# Substitutions in a minibinder against a Chitinophaga Rho-binding antiterminator

The target, the Rho-binding antiterminator from Chitinophaga (possibly one domain of it): MNNSKITYTPIDCNYYDRLEAWATGQILCHIIFKSTPLQGDLSTYDGYIKNLFTINGEEFMELDNGRHLRLDQLVSVNGIALVQNQCKI

The starting 93-residue minibinder: SAALRREFAAFAAEELAGLSVAEFDRVGRQLVEARLLFEEQGVEAGMAALPEPLRQRLREAIAESPLSPQAVFLLFIRAMQRQLRLYWRRRQQ

Computed backbone of the complex, before any changes:
Amino acid sequence: MNNSKITYTPIDCNYYDRLEAWATGQILCHIIFKSTPLQGDLSTYDGYIKNLFTINGEEFMELDNGRHLRLDQLVSVNGIALVQNQCKI
Amino acid sequence: SAALRREFAAFAAEELAGLSVAEFDRVGRQLVEARLLFEEQGVEAGMAALPEPLRQRLREAIAESPLSPQAVFLLFIRAMQRQLRLYWRRRQQ
């Protein structure tokens, strides 16, 4: 599925920080995500967040099975629902 | 390792300052590739995929740190990726 179809809006900064903590702490994650950004069928994955990275303004996670998700595909991680960004820099 | 993270954050903020949009995109892609090579082939392979001066800074940090080379590599990559994320988020405001 091509994620560049929908313009990316960053997720909440505190939610991102939580993802980063789970990745660095090697915490098993139950991830519910949509097949495309903001839309599509729900899928689940149980595993680890291997990396968090940004390419051309879009934020992604890499899962330990090699899959990449744009962060706005997320519905919840470990029962915590995705939060839309109100980050002030 | 909190001190090392602070040193890497300061390096990232200084070294990545002033890069063009194209340069930030290129460095971001190089960091992803370096992480993949690290996982597949080890620290030396991951480090070789980094551009200068990132590669040299990491080499120095590995030599100076009591932490394993693998731990230092990951702390470094995360610090660089965090700075790139902050850059992109600022441009969207």

The target site combines helical residues (Y16, D17, E20, T24), strand residues (K50 to I55, E59, E62) and loops (including P10, I11, N56, G57). The binder meets it with helices 2 and 5. All structures and outcomes here are computed predictions, not measurements. Each mutant is compared with the parent sequence, meaning the best design so far.

## L86->D

Binder L86, on helix 5, only grazes target I89. Do the predictions say to avoid L86->D?

Result: No, predicted binding improves, and D86 joins the parent sequence. It makes no persistent target contact, and binder R90 stops touching target I89. The contacts do not explain the gain.

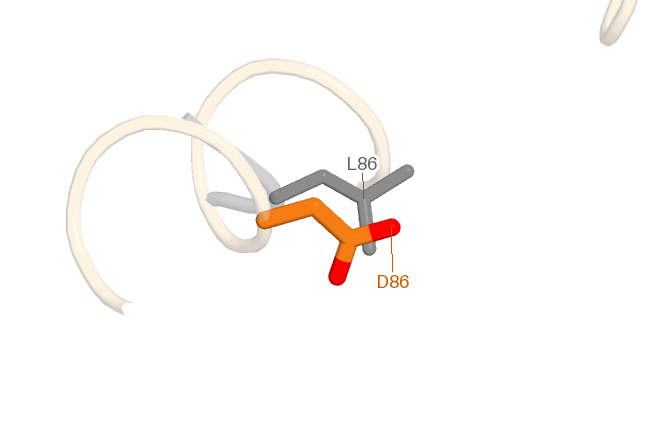
L86->D, with the old side chain gray and the new one orange; target residues, blue in other close-ups, are too distant to draw. These views use one predicted model apiece and draw its polar contacts as dashes; the description keeps to bonds found in a majority of the models.

## R89->D

Binder R89, on helix 5, rests against target P10, hydrogen-bonds to the I11 backbone and forms a salt bridge with E59. Is the target predicted to be bound less tightly after R89->D?

Result: Yes, far less tightly, and the parent sequence stays. No reliable binding arrangement emerges. Aspartate probably cannot replace either polar contact and may repel target E59.

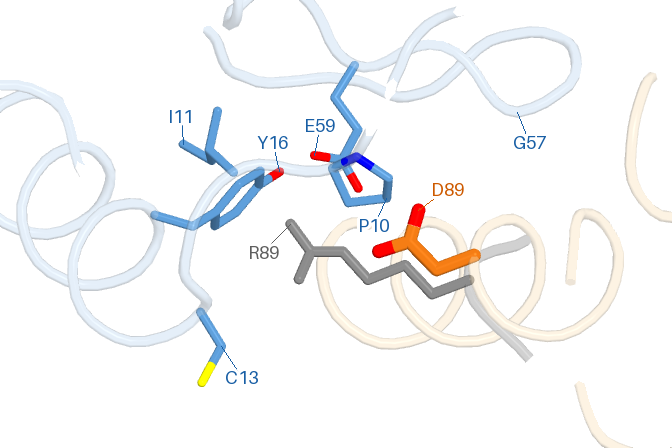
R89->D, overlaid on the parent's pose, with target P10, I11, C13, Y16, G57 and E59.

## R29->P

Binder R29, on helix 2, lies against target I55. Might the R29->P mutant be expected to bind more poorly?

Result: Yes, poorer binding is expected, so it is set aside. P29 still touches target I55, while binder Q81 gains a hydrogen bond to the target T54 backbone and binder R90 regains target I89. Proline lacks a backbone amide hydrogen, so the likely cost is a disturbed helix.

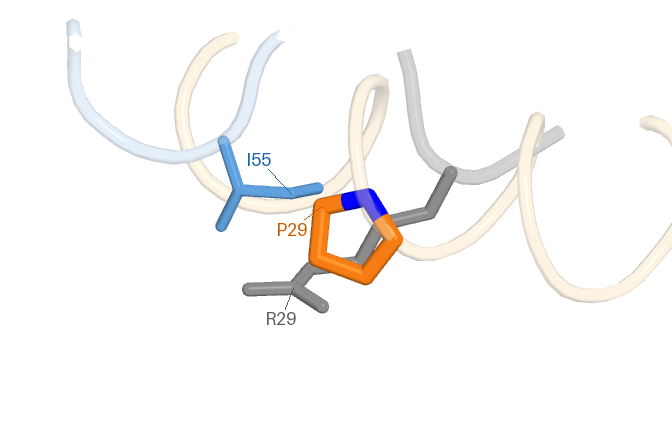
R29->P beside target I55.

## E39->D

In the parent sequence, binder E39 on helix 2 leans against target K50. Would dropping E39->D from the panel mean missing a better predicted binder?

Result: Yes, it should bind better, and it is kept. D39 forms a salt bridge with target K50, and binder Q81 gains a hydrogen bond to the target T54 backbone. The shorter side chain may position the same charge more favorably.

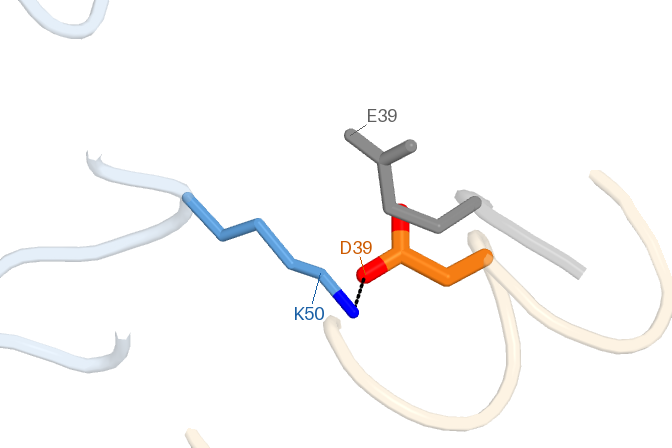
E39->D beside target K50.

## L84->Y

Consider L84->Y, on binder helix 5, where leucine just brushes target T54. Does it raise, lower or preserve predicted binding?

Result: It lowers it sharply and is not kept. The model cannot place the binder with confidence. The larger ring may crowd the interface or the binder's own helices.

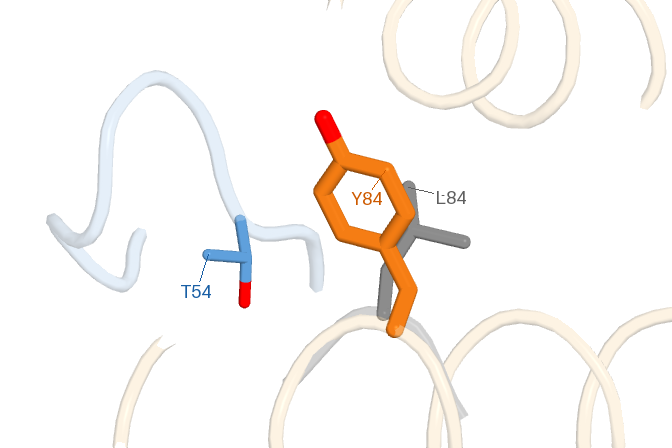
L84->Y beside target T54.

## R78->Q + R89->N

Binder R78, on helix 5, contacts target E20 and T24 and hydrogen-bonds to the latter. Binder R89 engages target P10, I11 and E59. Should R78->Q + R89->N be avoided?

Result: Yes, predicted binding drops steeply, and the parent sequence stands. No dependable complex is obtained. Two short, neutral amides probably lack the reach and charge these acidic sites favor, but this mutant cannot separate their effects.

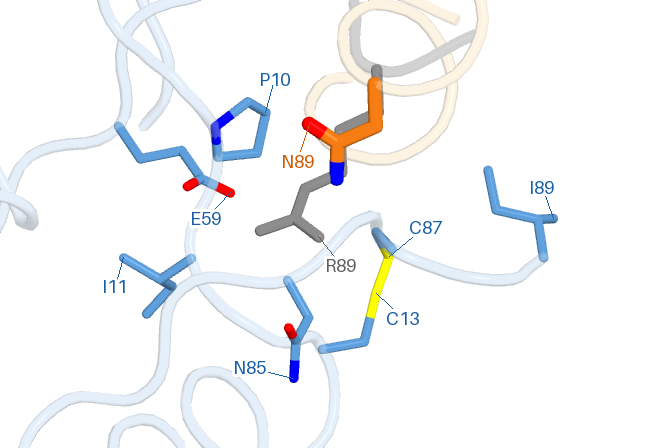
R89->N with target P10, I11, C13, E59, N85, C87 and I89.

## F24->M + Y87->N

Neither binder F24, on helix 2, nor binder Y87, on helix 5, touches the target consistently. Will modelled binding be less tight after F24->M + Y87->N?

Result: No, it is predicted to be far tighter, and both substitutions are carried forward. Neither new residue has a lasting target contact. Elsewhere, binder D25 gains a hydrogen bond to the target N56 backbone, and binder R78 trades its hydrogen bond with target T24 for an E20 salt bridge and an L52 backbone hydrogen bond. Binder Q81 loses its bond to target T54, and binder R85 its bridge to target D17.

Replacing the aromatic rings may change how the helices settle against the target. Neither substitution can be credited alone.

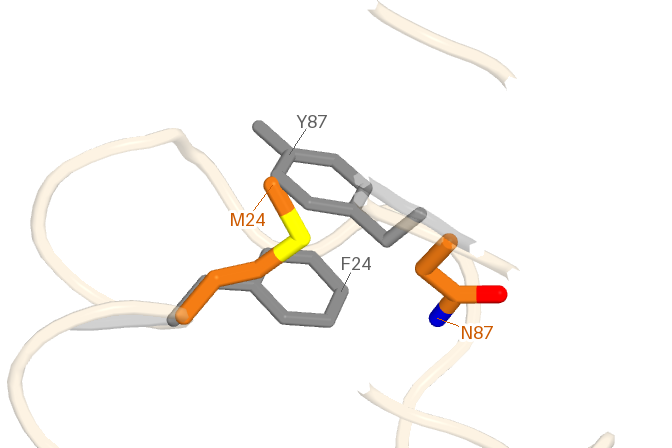
F24->M + Y87->N, with no target residue near enough to draw.

## R29->P + R82->E

Binder R29 touches target I55, while binder R82, on helix 5, forms salt bridges with target D17 and E20. Might R29->P + R82->E be expected to weaken binding?

Result: Yes, much poorer binding is expected, and the pair is rejected. P29 retains its contact, but E82 puts negative charge near target E20. Binder D25 and R78 lose their hydrogen bonds to the target backbone, and binder R85 no longer lies against target E59, although binder V32 gains target I55. Charge repulsion plausibly adds to the proline penalty seen earlier.

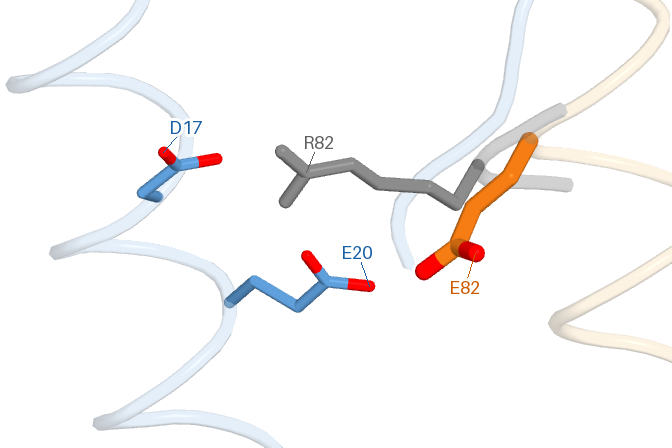
R82->E with target D17 and E20.

## R89->N

Binder R89 now hydrogen-bonds to the target I11 backbone and pairs with target E59. Would leaving out R89->N mean missing a better binder?

Result: No, predicted binding declines greatly, so it is left out. N89 touches target P10 and C87 but makes neither polar contact. Binder Q92 gains target P10, while binder R78 loses its polar links to target E20 and L52. Simple packing apparently cannot replace what arginine supplies.

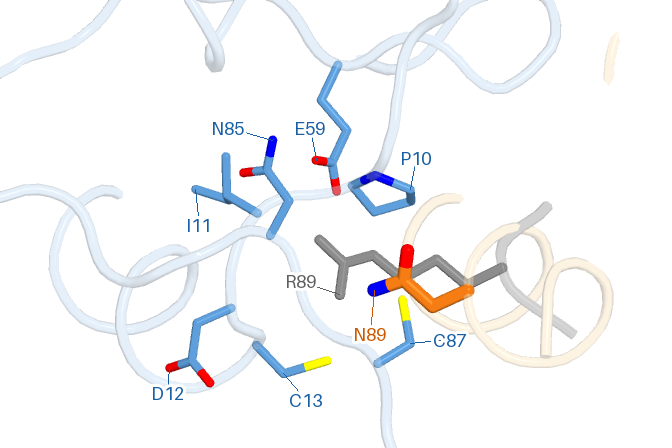
R89->N with target P10, I11, D12, C13, E59, N85 and C87.

## R82->L + R85->K

Binder R82 pairs with target D17 and E20. Binder R85, one turn along, lies against target Y16 and E59, forming a salt bridge with the latter. Does R82->L + R85->K raise, lower or preserve predicted binding?

Result: It lowers it, and both arginines stay. L82 touches target E20, and K85 touches target Y16 and E59, but neither forms a salt bridge. Binder D25 and R78 also lose their bonds to the target backbone. Lost charge pairing is a likely cause, with each substitution's share unknown.

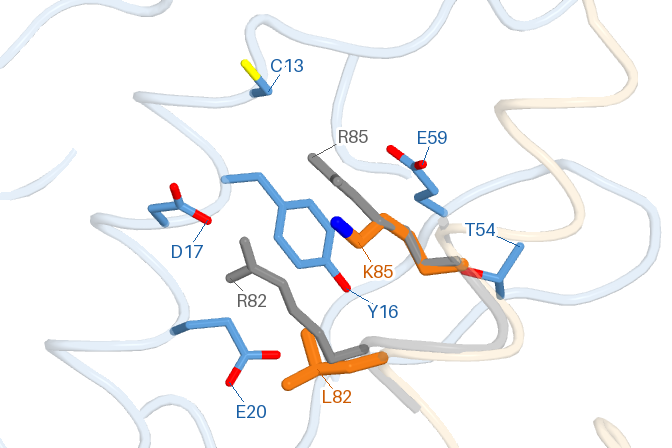
R82->L + R85->K with target C13, Y16, D17, E20, T54 and E59.

## R78->P

Binder R78 rests on target E20 and T24, with a salt bridge to E20 and a hydrogen bond to the L52 backbone. Is R78->P one to avoid?

Result: Yes, computed binding drops, and the parent sequence is unchanged. P78 only skims target E20 and T24, and binder D25 loses its bond to target N56. The missing polar contacts probably matter, and proline may also strain helix 5.

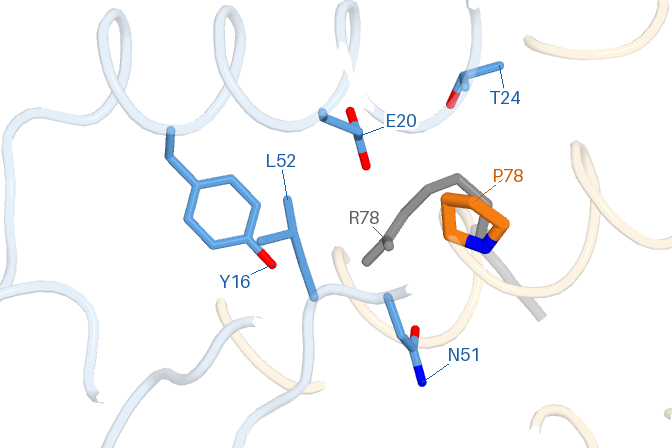
R78->P with target Y16, E20, T24, N51 and L52.

## Q93->V

Q93, the loop residue ending the binder, has no stable target contact. Will the target be held less tightly after Q93->V?

Result: No, predicted binding is about equally tight, and Q93 stays. Valine also makes no regular contact, which likely explains the tolerance.

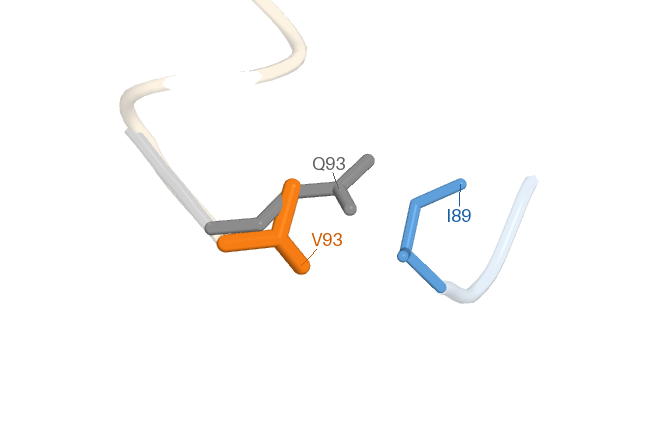
Q93->V with target I89.

## A71->K + Q81->R

On binder helix 5, A71 has no sustained target contact, while Q81 sits against target F53. Might the A71->K + Q81->R mutant be expected to bind more poorly?

Result: Yes, far poorer binding is expected, and neither substitution is kept. The binder's placement becomes uncertain, so no new contacts can be assigned. Arginine might be too bulky beside target F53, but the lysine could also be responsible.

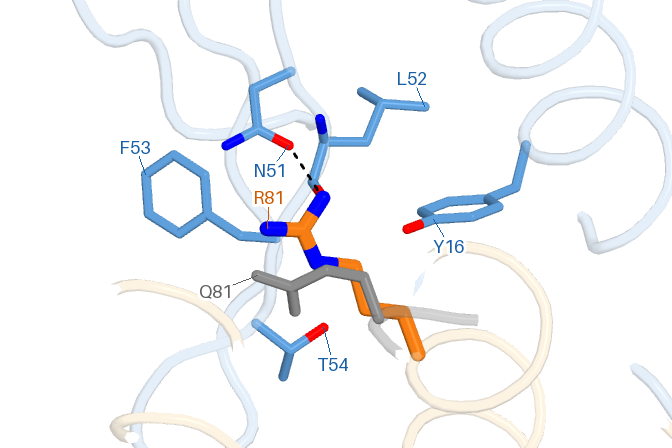
Q81->R with target Y16, N51, L52, F53 and T54.

## R89->K

Binder R89 links the target's I11 backbone and E59 side chain. Would omitting R89->K mean missing a better binder?

Result: No, predicted binding falls sharply, so R89 remains. Like asparagine, K89 touches target P10 and C87 without either polar link. Binder R78 again loses its polar links to target E20 and L52, though it gains a hydrogen bond to T24. Positive charge alone seems insufficient at binder position 89: arginine's broad guanidinium group is better shaped to serve two partners at once.

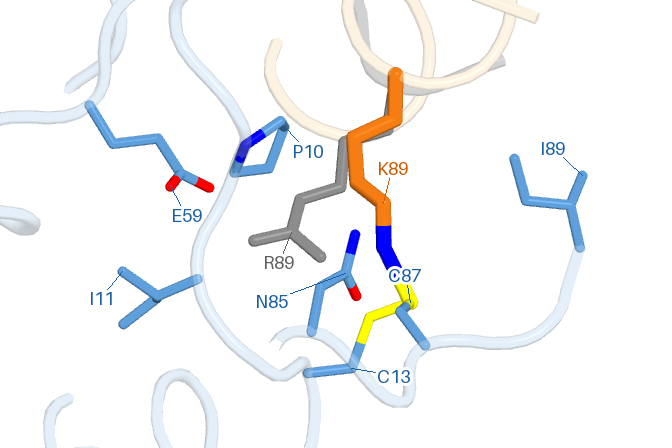
R89->K with target P10, I11, C13, E59, N85, C87 and I89.

## R78->T

Consider R78->T, which replaces the binder arginine that engages target E20, T24 and L52. Does it raise, lower or preserve modelled binding?

Result: It lowers it and is not adopted. T78 still contacts target E20 and T24, but without the salt bridge or backbone hydrogen bond, and binder D25 loses its bond to target N56. Together with the proline mutant, this suggests that the position needs length and charge.

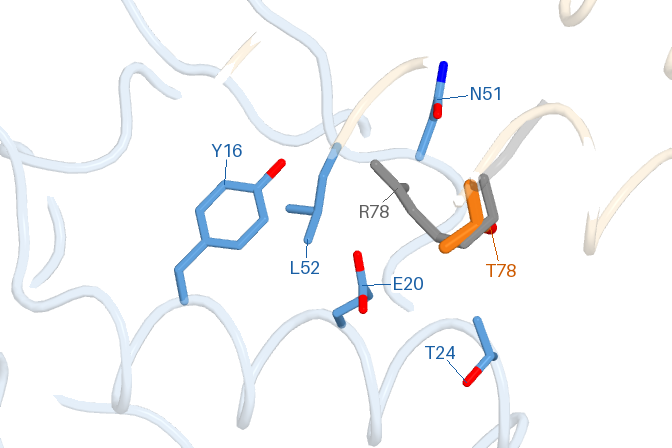
R78->T with target Y16, E20, T24, N51 and L52.

## L36->Y

Binder L36, on helix 2, makes only glancing contact with target E62. Will the target be bound less tightly after L36->Y?

Result: No, predicted binding is about the same, and L36 stays. Y36 has no persistent target contact, so this position probably contributes little to the interface.

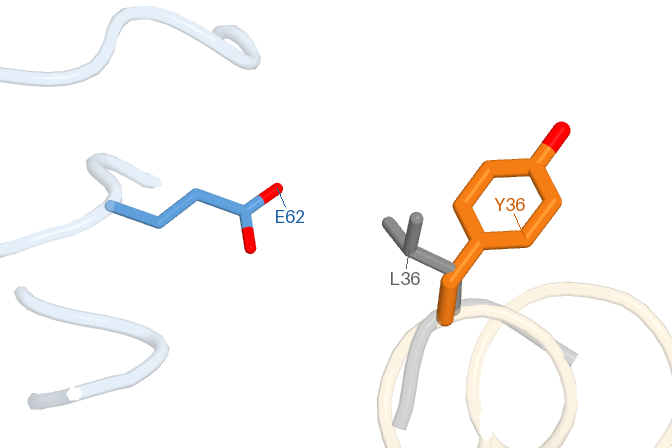
L36->Y with target E62.

## R82->M

Binder R82 bridges the target's acidic D17 and E20. Might the R82->M mutant be expected to bind less well?

Result: Yes, weaker binding is expected, and R82 is retained. M82 nestles against target Y16 and E20, while binder R78 exchanges its hydrogen bond to target L52 for one to T24. Nonpolar contact seems a poor replacement for salt bridges, consistent with the double mutants carrying leucine or glutamate here.

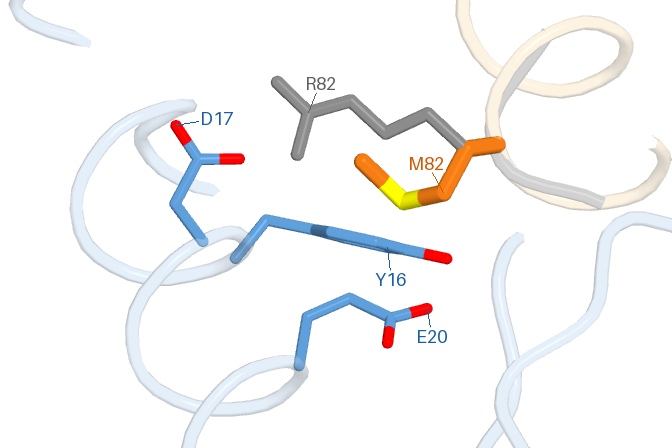
R82->M with target Y16, D17 and E20.

## R29->Y

Binder R29 lies along target I55. Should poorer binding be expected from R29->Y?

Result: No, predicted binding is similar, and the parent sequence stays. Y29 keeps the contact with target I55, and binder D25 gains packing against target N56. Unlike proline, both arginine and tyrosine can presumably cover this hydrophobic spot without disrupting the helix.

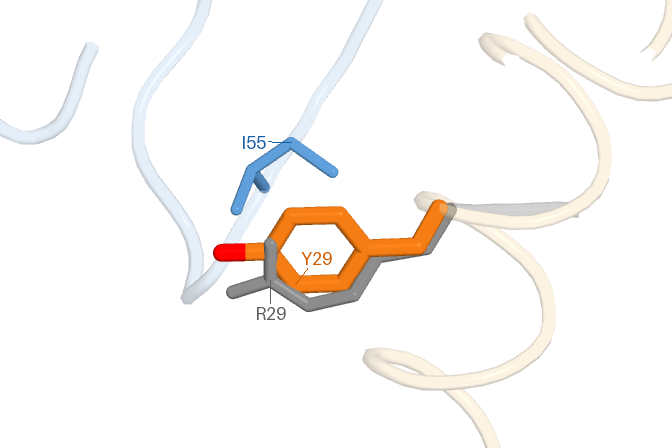
R29->Y beside target I55.

## What the predictions favor

The best design carries F24->M + E39->D + L86->D + Y87->N and is predicted to bind far better than the start, with a confidently modelled interface.

Its sequence: SAALRREFAAFAAEELAGLSVAEMDRVGRQLVEARLLFDEQGVEAGMAALPEPLRQRLREAIAESPLSPQAVFLLFIRAMQRQLRDNWRRRQQ

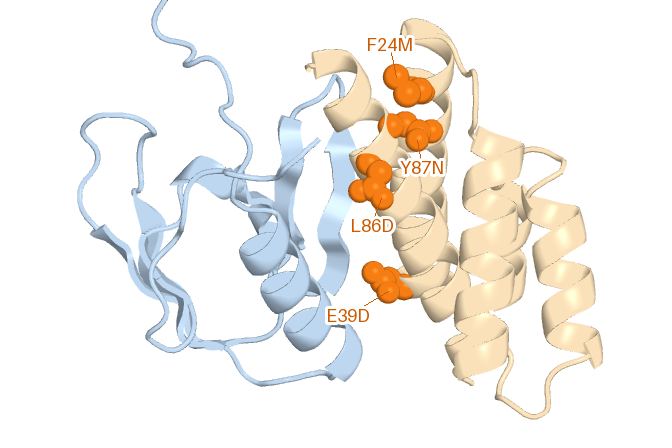
The final complex, with the target pale blue, the binder pale orange and side chains that differ from the start as orange spheres.

The predictions favor arginines along binder helix 5, facing the target's acids and exposed backbone. Binder R89 links target I11 and E59, and even lysine is a poor replacement. Binder R78 joins target E20 and L52, and binder R82 pairs with target D17 and E20. Binder R85 meets target Y16 and E59, though it is never changed alone. Nearby, binder Q81 covers target F53, and the untested binder W88 covers target T54, N56 and G57.

On binder helix 2, the predictions favor aspartate at 39, opposite target K50, and accept arginine or tyrosine at 29, against target I55. Binder D25, V32 and R35 contact target N56, F53 and K50 respectively, but are untested. Away from direct contact, binder D86 and the M24 and N87 pair are favored.

The predictions argue against shortening, neutralizing or reversing the charged side chains at binder positions 78, 82 and 89. They also disfavor proline at 29 or 78, tyrosine at 84, and the combination A71->K + Q81->R.